# Shaping a minibinder against an ArsR family regulator

The starting design is a helical minibinder of 89 residues that lays its first helix across a mostly helical face of the target, a DNA-binding ArsR family transcriptional regulator from Microbacteriaceae. All structures and changes in binding described here are computed, not measured.

Target: MSPQTAARADLFSAIADPRRRRILELLRSADRTVGELTADLGIAQPSVSQHLRLLADLGLVASTRRGTSSVYRLTPEPLATVRDWVDAQSRPSQ

Starting binder: SKKLSKEDLKFNAELFWLVMILISYKNGFGSSAEYLRKVIKAYKKGDVKKLEKLFKKQEKELKKVSKKAGDEFKEAVKTFLKYLKEANQ

This is the structural model for those sequences.
């Protein structure tokens, strides 16, 4: 498996989880704290933090400190890799 | 509740669009170049009725391979179409 294929597979795995997709939807509308995301998802905060860590490692979210809390924002640029792969699948065989 | 911009709705629709293609590709259905081209062409044209027909057929075929994959695809289609229709209003 090439490095590009592995990185794309990681991004696919990230968005395959419905809770991570919900996080991305919520962050598209506003920057949010872990507590705000936890309230919407209805799962334990350590689990939300794990999802956020995975998304941050892939560059899909970023955080800044606000007082004692971290505020997360959407950084959607890495999804272009997935989009480009999907577009390539529509082309005739070369 | 905050109203999503057209750009926000398109982003959300695209997120679920990518997931739908992933589910299809992983399960060997919709990976044929012909089918995928039809779906992508309909999506780029915004042809919601064509997309609904293609997705309904694809959901049925996915359920023959994996009920879980078919159910996941159905839910992703529902959310995708919701955002796509709102973006076009």
């Amino acid at each position: 498996m090439s490095p590009q294929t592995a990185a794309r597979a990681d991004l696919f795995s990230a968005i395959a989880d419905p809770r991570r997709r919900r996080i991305l939807e919520l962050l598209r509308s506003a920057d949010r704290t872990v507590g705000e995301l936890t309230a919407d998802l209805g799962i334990a905060q350590p689990s939300v933090s794990q999802h956020l860590r995975l998304l941050a490692d892939l560059g899909l979210v970023a955080s800044t400190r606000r007082g004692t809390s971290s505020v997360y924002r959407l950084t959607p640029e890495p999804l272009a890799t997935v989009r480009d792969w999907v577009d390539a699948q529509s082309r005739p065989s070369q | 509740s905050k109203k999503l911009s057209k750009e926000d709705l398109k982003f959300n629709a695209e997120l679920f669009w990518l997931v739908m293609i992933l589910i299809s590709y992983k399960n060997g259905f919709g990976s044929s170049a012909e089918y995928l081209r039809k779906v992508i062409k309909a999506y780029k044209k915004g042809d919601v009725k064509k997309l609904e027909k293609l997705f309904k057929k694809q959901e049925k075929e996915l359920k023959k391979v994996s009920k879980k994959a078919g159910d996941e695809f159905k839910e992703a289609v529902k959310t995708f179409l919701k955002y796509l229709k709102e973006a076009n209003q």

Along helix 1, binder F11, L15, V19 and L22 cover a strip that includes target F12, I15, A16, L24 and L79, while W17, L18 and I21 gather around target V86. Binder D8 and E14 form salt bridges with target R28 and R83, respectively. Helix 2 rests on target V86, Q89 and S90, and Y83 in helix 4 hydrogen-bonds to target E25.

Each round mutates the incumbent, the best design so far. Mutations always refer to the binder, and target residues are identified as such.

## 1. L15E/F16K

Does L15E/F16K make the binder bind the target better? No, it is predicted to bind far worse. L15 sits against target I15, R21 and L24, and F16 against target R21 and E25, but the variant has no reliable placement. Although the new charges look complementary to that arginine and glutamate, they probably cannot replace the lost nonpolar packing.

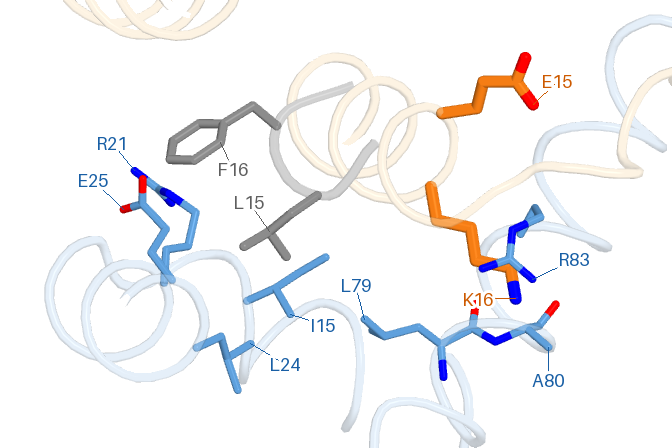
L15E/F16K overlaid on the earlier pose near target I15, R21, L24 and E25, with old side chains gray, new ones orange and target residues blue. These views use one predicted model apiece and draw its polar contacts as dashes; the text follows the consensus of the predictions, so the two can differ.

## 2. D8E/V19I/K74D

Is binding impaired by D8E/V19I/K74D? Yes, severely, in the prediction, and the pose becomes uncertain. D8 pairs with target R28, V19 touches target I15 and R21, and K74 in helix 4 has no lasting contact. Isoleucine may crowd position 19, though the three mutations cannot be separated here.

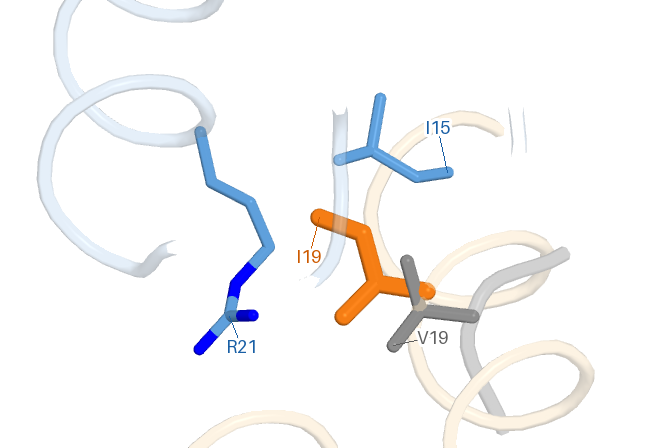
V19I beside target I15 and R21.

## 3. E7K/L15Q/I21K

How would binding shift if the binder took on E7K/L15Q/I21K? It would likely weaken sharply. No dependable pose emerges. E7 only grazes target R28, but L15 and I21 cover target I15, L24 and V86 between them, and polar replacements plausibly suit those greasy surfaces poorly.

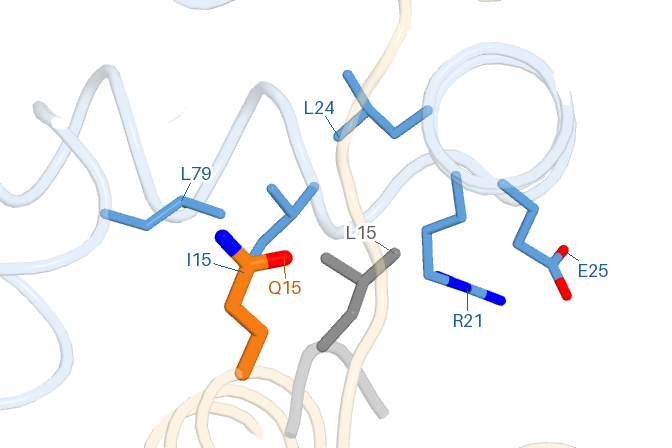
L15Q overlaid on the earlier pose near target I15, R21 and L24.

## 4. F16Y/V19S

Does F16Y/V19S improve binding? Yes, predicted binding goes up. Y16 keeps the ring's packing on target R21 and E25, and its hydroxyl adds a hydrogen bond to that glutamate. The smaller S19 touches target I15 but leaves target R21, while L18 gains target R83 and L22 gains target I15 and V82. The helix may be settling more closely. Both mutations enter the incumbent.

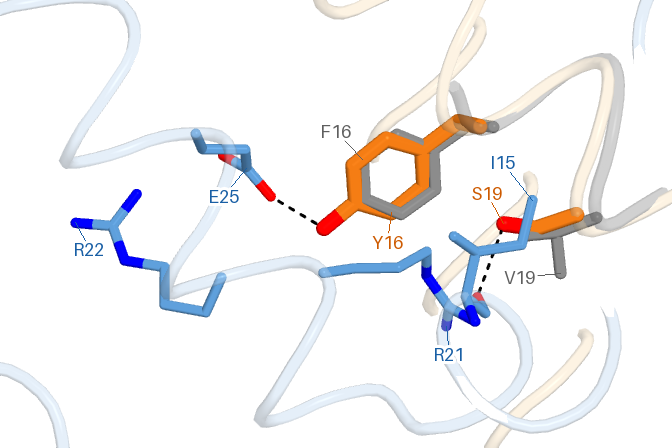
F16Y/V19S with target I15, R21, R22 and E25.

## 5. L18Y/Y83F

Does binding suffer with L18Y/Y83F? Yes, the modelled loss is large. Y18 keeps leucine's neighbours, target V82, R83 and V86, while reaching target I15 and hydrogen-bonding to target R83. However, F83 lacks the hydroxyl that bonds to target E25, and E14 and L22 lose packing. These losses may outweigh the new contacts.

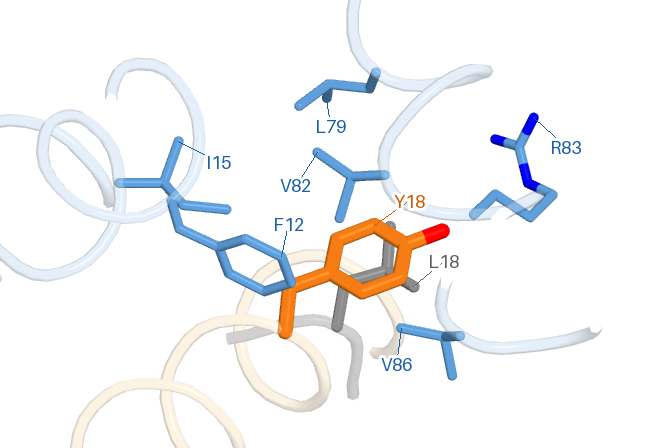
L18Y among target I15, V82, R83 and V86.

## 6. D8E/I21V

What would D8E/I21V do to binding? It would probably strengthen it. The longer E8 still lies against target R28 but trades the salt bridge for packing and a hydrogen bond with target S29. V21 keeps isoleucine's contact with target V86. Elsewhere, S19 and K26 gain hydrogen bonds to target R21 and S13, respectively.

The pair is carried forward. Since D8E also appears in round 2, that setback probably owes more to its companions or its context.

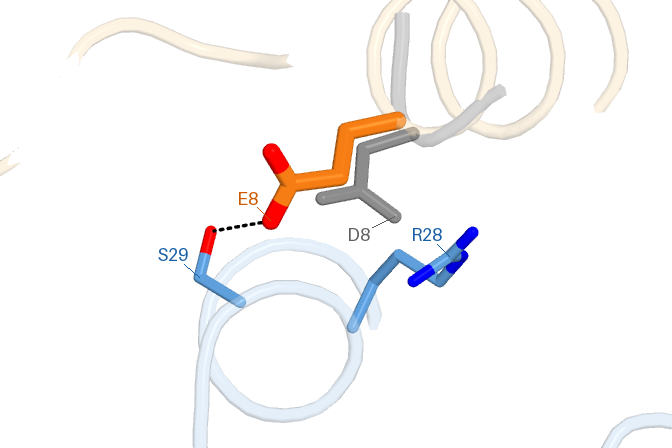
D8E next to target R28 and S29.

## 7. E8Y/Y16V

Does E8Y/Y16V tighten binding? No, computed binding drops steeply, and the binder finds no convincing position. E8 hydrogen-bonds to target S29 and Y16 to target E25. Valine can supply neither the hydroxyl nor the ring's broad surface, and tyrosine at position 8 removes a negative charge beside target R28, so either could contribute.

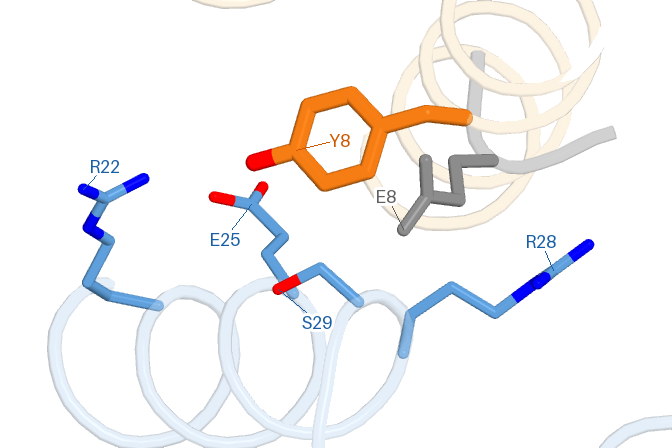
E8Y near target E25, R28 and S29.

## 8. E8R/L15M

Is binding impaired by E8R/L15M? Yes, it is predicted to be much weaker. R8 still reaches target R28 and S29, bonding to the serine's backbone, but puts like charges together. M15 trades leucine's contact with target I15 for target E25. S19 loses its hydrogen bonds and I23 leaves target A16, suggesting a disturbance further along the helix.

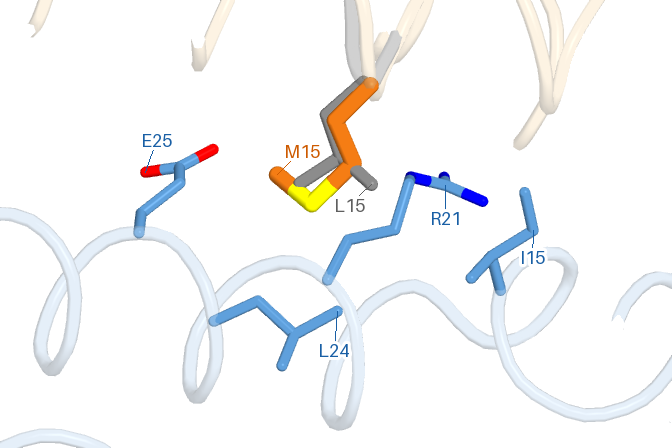
L15M with target I15, R21, L24 and E25.

## 9. L18G/L22F/E72D

How would binding respond to L18G/L22F/E72D? It would likely fall a long way, and the docking becomes unreliable. Glycine strips away the side chain covering target V82, R83 and V86 and tends to destabilize helices. Phenylalanine adds bulk where L22 meets target F12, and aspartate shortens the side chain touching target P18. Any of these could matter.

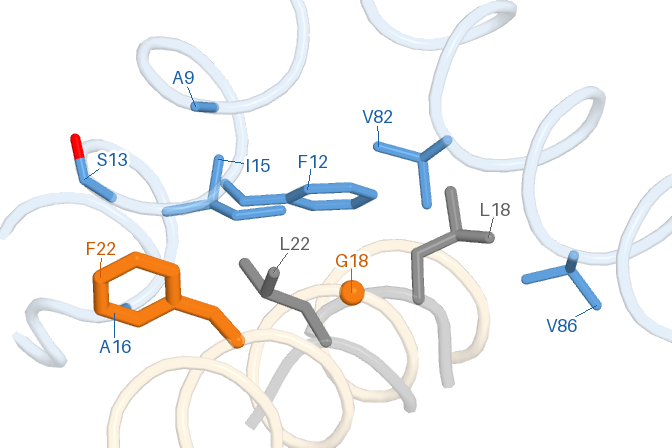
L22F and L18G near target F12, I15, V82 and V86.

## 10. I40Y/A76Y

Does the binder do better with I40Y/A76Y? No, it is expected to bind far worse. Y40 abandons isoleucine's packing on target V86, Q89 and S90 to hydrogen-bond with target D87. Where A76 only brushes target R21, Y76 bonds to it and to the backbone of target A16. Meanwhile L15 loses target I15 and Y16 loses target E25, so the added rings seem to displace more useful contacts.

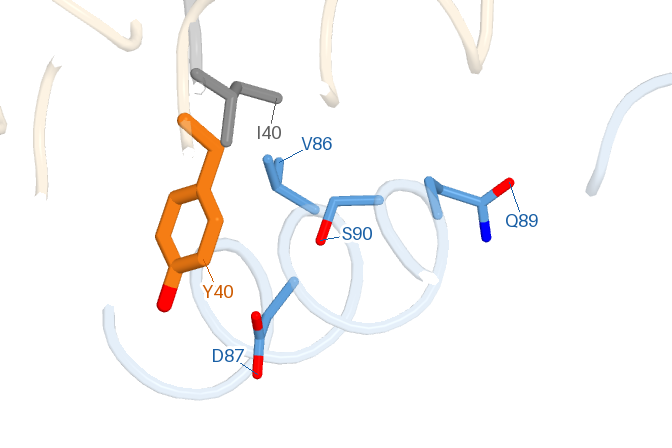
I40Y beside target V86, D87, Q89 and S90.

## 11. L15W/I23L

Is binding harmed by L15W/I23L? Yes, heavily, according to the prediction, which yields no trustworthy pose. Tryptophan is hydrophobic but may be too large for leucine's place among target I15, R21 and L24. I23L also reshapes the side chain that meets target A16.

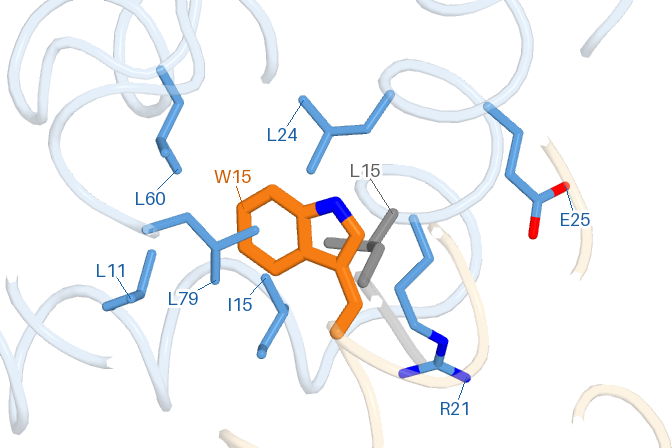
L15W among target I15, R21, L24 and L79.

## 12. E14Y/Y25L

How would binding shift with E14Y/Y25L? It would likely weaken greatly. The variant has no well-defined position on the target. Tyrosine cannot reproduce E14's salt bridge with target R83, and leucine has less reach than Y25, which rests on target W85. The loss may come from either end.

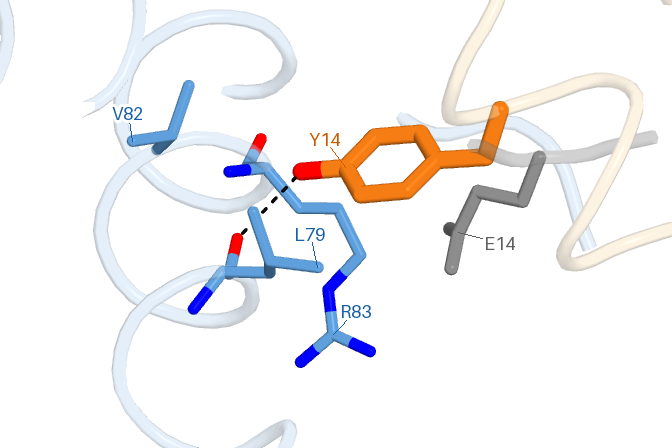
E14Y near target L79, V82 and R83.

## 13. E8N/W17L/L36Y

Does E8N/W17L/L36Y help binding? No, modelled binding is much poorer. Neutral N8 hydrogen-bonds to target R28 but lets go of target S29, and L17 loses tryptophan's contact with target V86. Position 36 goes from skimming target W85 to packing on target S90. That gain apparently cannot offset the losses along helix 1, which extend to S19, I23 and K26.

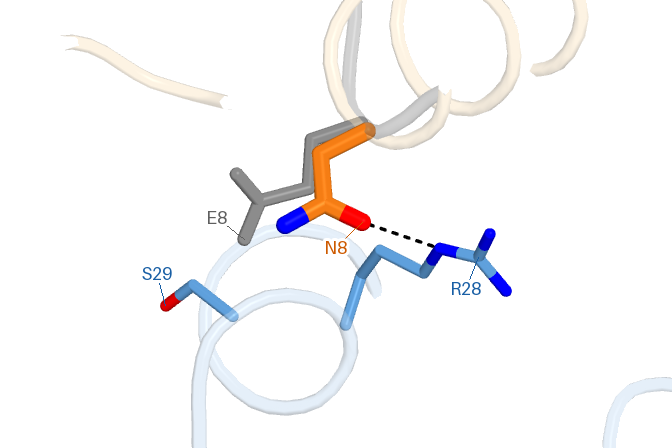
E8N with target R28 and S29.

## 14. L18I/L36Y

Is binding impaired by L18I/L36Y? Yes, the predicted decline is large. Isoleucine, which branches closer to the backbone, keeps target V82 and V86 but swaps target R83 for target I15. Y36 reaches target Q89 and S90. Both L15 and S19 lose target I15, hinting that the central fit has shifted, though neither mutation is tested alone.

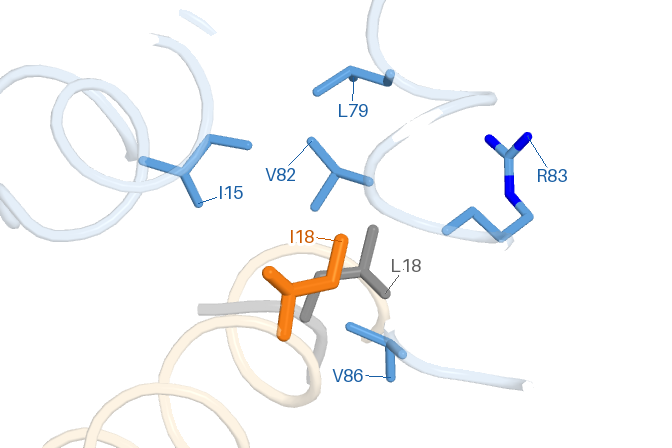
L18I among target I15, V82, R83 and V86.

## 15. A33E/E72F

What would happen to binding with A33E/E72F? It would probably weaken markedly. E33 adds a hydrogen bond to target S93 where alanine has no stable contact, while F72 loses glutamate's contact with target P18. S19 loses its bond to the backbone of target I15, and I23 leaves target A16. These modest changes do not clearly explain so large a drop.

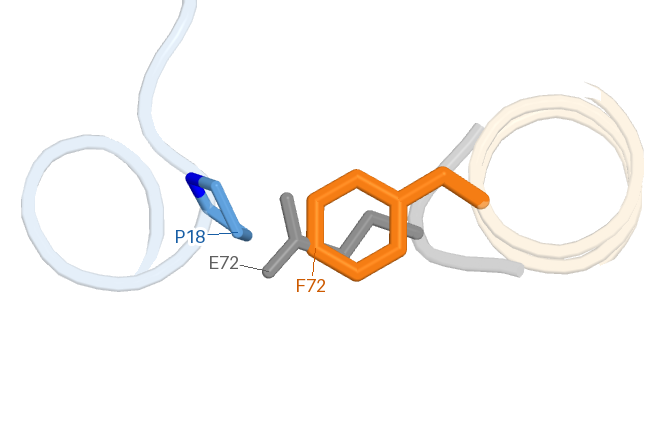
E72F near target P18.

## 16. L15Y/Y83H

Does L15Y/Y83H make the binder bind better? No, predicted binding is far worse, with the pose left unresolved. Tyrosine brings a large ring and a hydroxyl into leucine's site by target I15 and L24, and the shorter histidine may not reach target E25 as Y83 does. Alongside the earlier substitutions, this suggests that position 15 is selective about both shape and polarity.

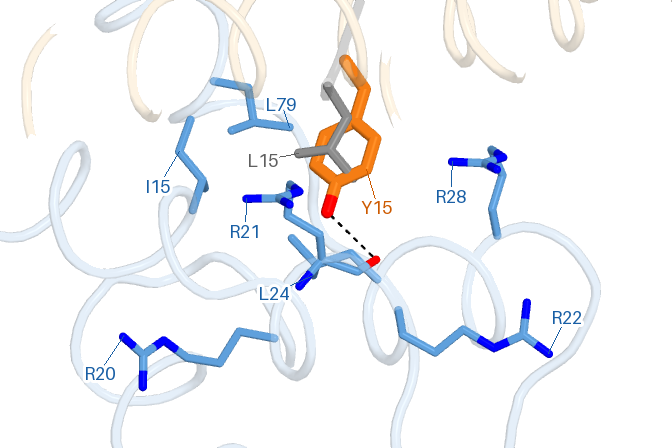
L15Y near target I15, R21, L24 and L79.

## 17. W17H/L22A/Y25K

Is binding impaired by W17H/L22A/Y25K? Not at all; it is predicted to be enhanced. H17 keeps little of tryptophan's contact with target V86. Yet A22 touches target F12, I15 and A16, where leucine in the incumbent reaches only target F12. K25 retains target W85 and adds target F12, as lysine's long hydrocarbon stem can lie against rings.

A33 and L36 also gain target S90, although S19 and K26 lose some contacts. Trimming bulk may let the helices sit closer. All three mutations join the incumbent.

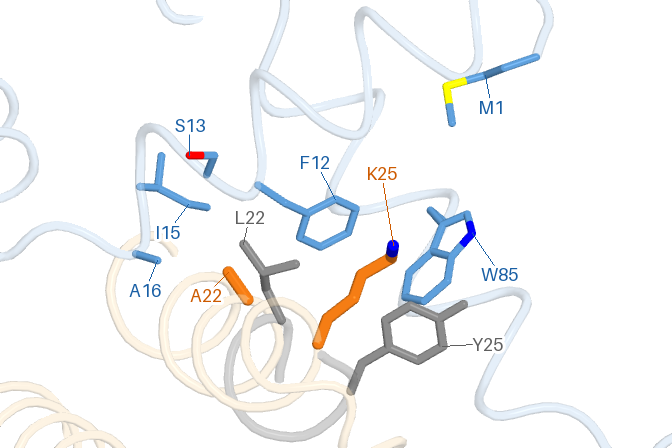
L22A/Y25K with target F12, I15, A16 and W85.

## 18. E8R/E14I

How would binding shift if the binder took on E8R/E14I? It would likely weaken drastically, and no credible pose remains. The mutations remove the acids facing target R28 and R83, placing a positive charge by the former and ending the salt bridge to the latter. Lost charge complementarity is a plausible cause.

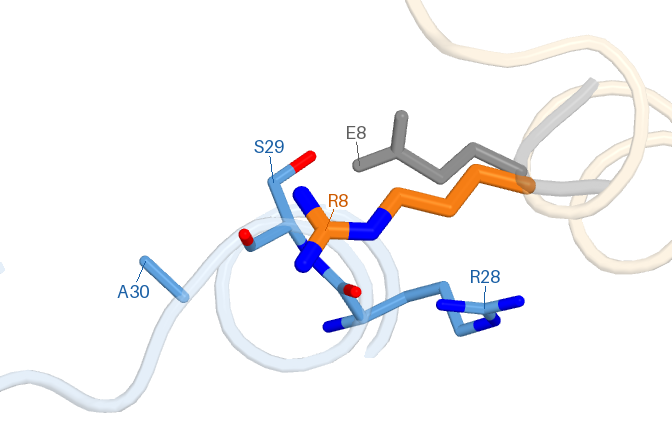
E8R overlaid on the earlier pose near target R28, S29 and A30.

## 19. S19A/K25Y

Does S19A/K25Y improve binding? No, predicted binding stays about the same. A19 still touches target R21 but cannot make serine's hydrogen bond to the backbone of target I15. Y25 covers target F12 and W85 just as lysine does, while A22 loses target A16. Small size may matter more than the hydroxyl at position 19. The incumbent is retained.

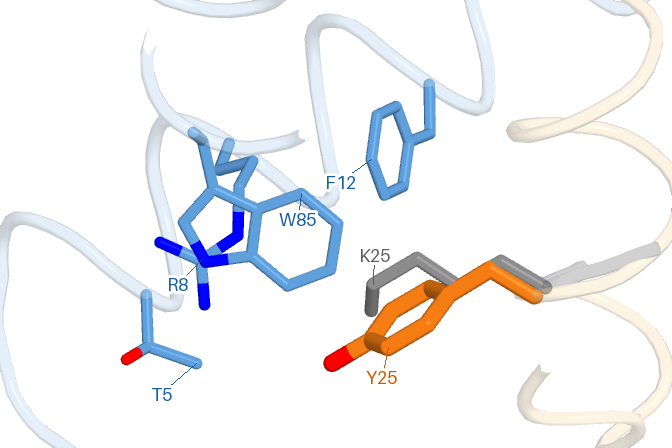
K25Y beside target F12 and W85.

## What this target wants from a binder

The best design comes from round 17 and carries D8E/F16Y/W17H/V19S/I21V/L22A/Y25K. It is predicted to bind far better than the start, with a confidently modelled interface.

Final binder: SKKLSKEELKFNAELYHLSMVAISKKNGFGSSAEYLRKVIKAYKKGDVKKLEKLFKKQEKELKKVSKKAGDEFKEAVKTFLKYLKEANQ

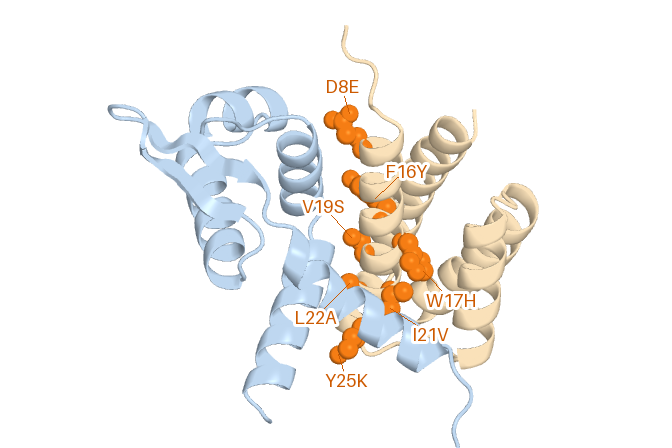
The final complex, with the target pale blue, the binder pale orange and side chains that differ from the start as orange spheres.

Because mutations always come in groups, individual preferences are inferences. The predictions favor a nonpolar centre on helix 1, with L15 against target I15 and L24, L18 against target V82 and V86, and F11 against target L74 and L79. Around it, they favor glutamates at positions 8 and 14 facing target R28 and R83, and tyrosines at 16 and 83 hydrogen-bonding to target E25.

Near target I15 and A16, small side chains fare best: serine or alanine at binder position 19 and alanine at 22. Valine suffices at 21, and either lysine or tyrosine at 25 can cover target F12 and W85.

The predictions argue against replacing either central leucine, even with similar residues, removing the acids, or adding bulky rings at positions 36, 40 and 76. A new hydrogen bond at the edge appears to be a poor trade for a disturbed fit along helix 1.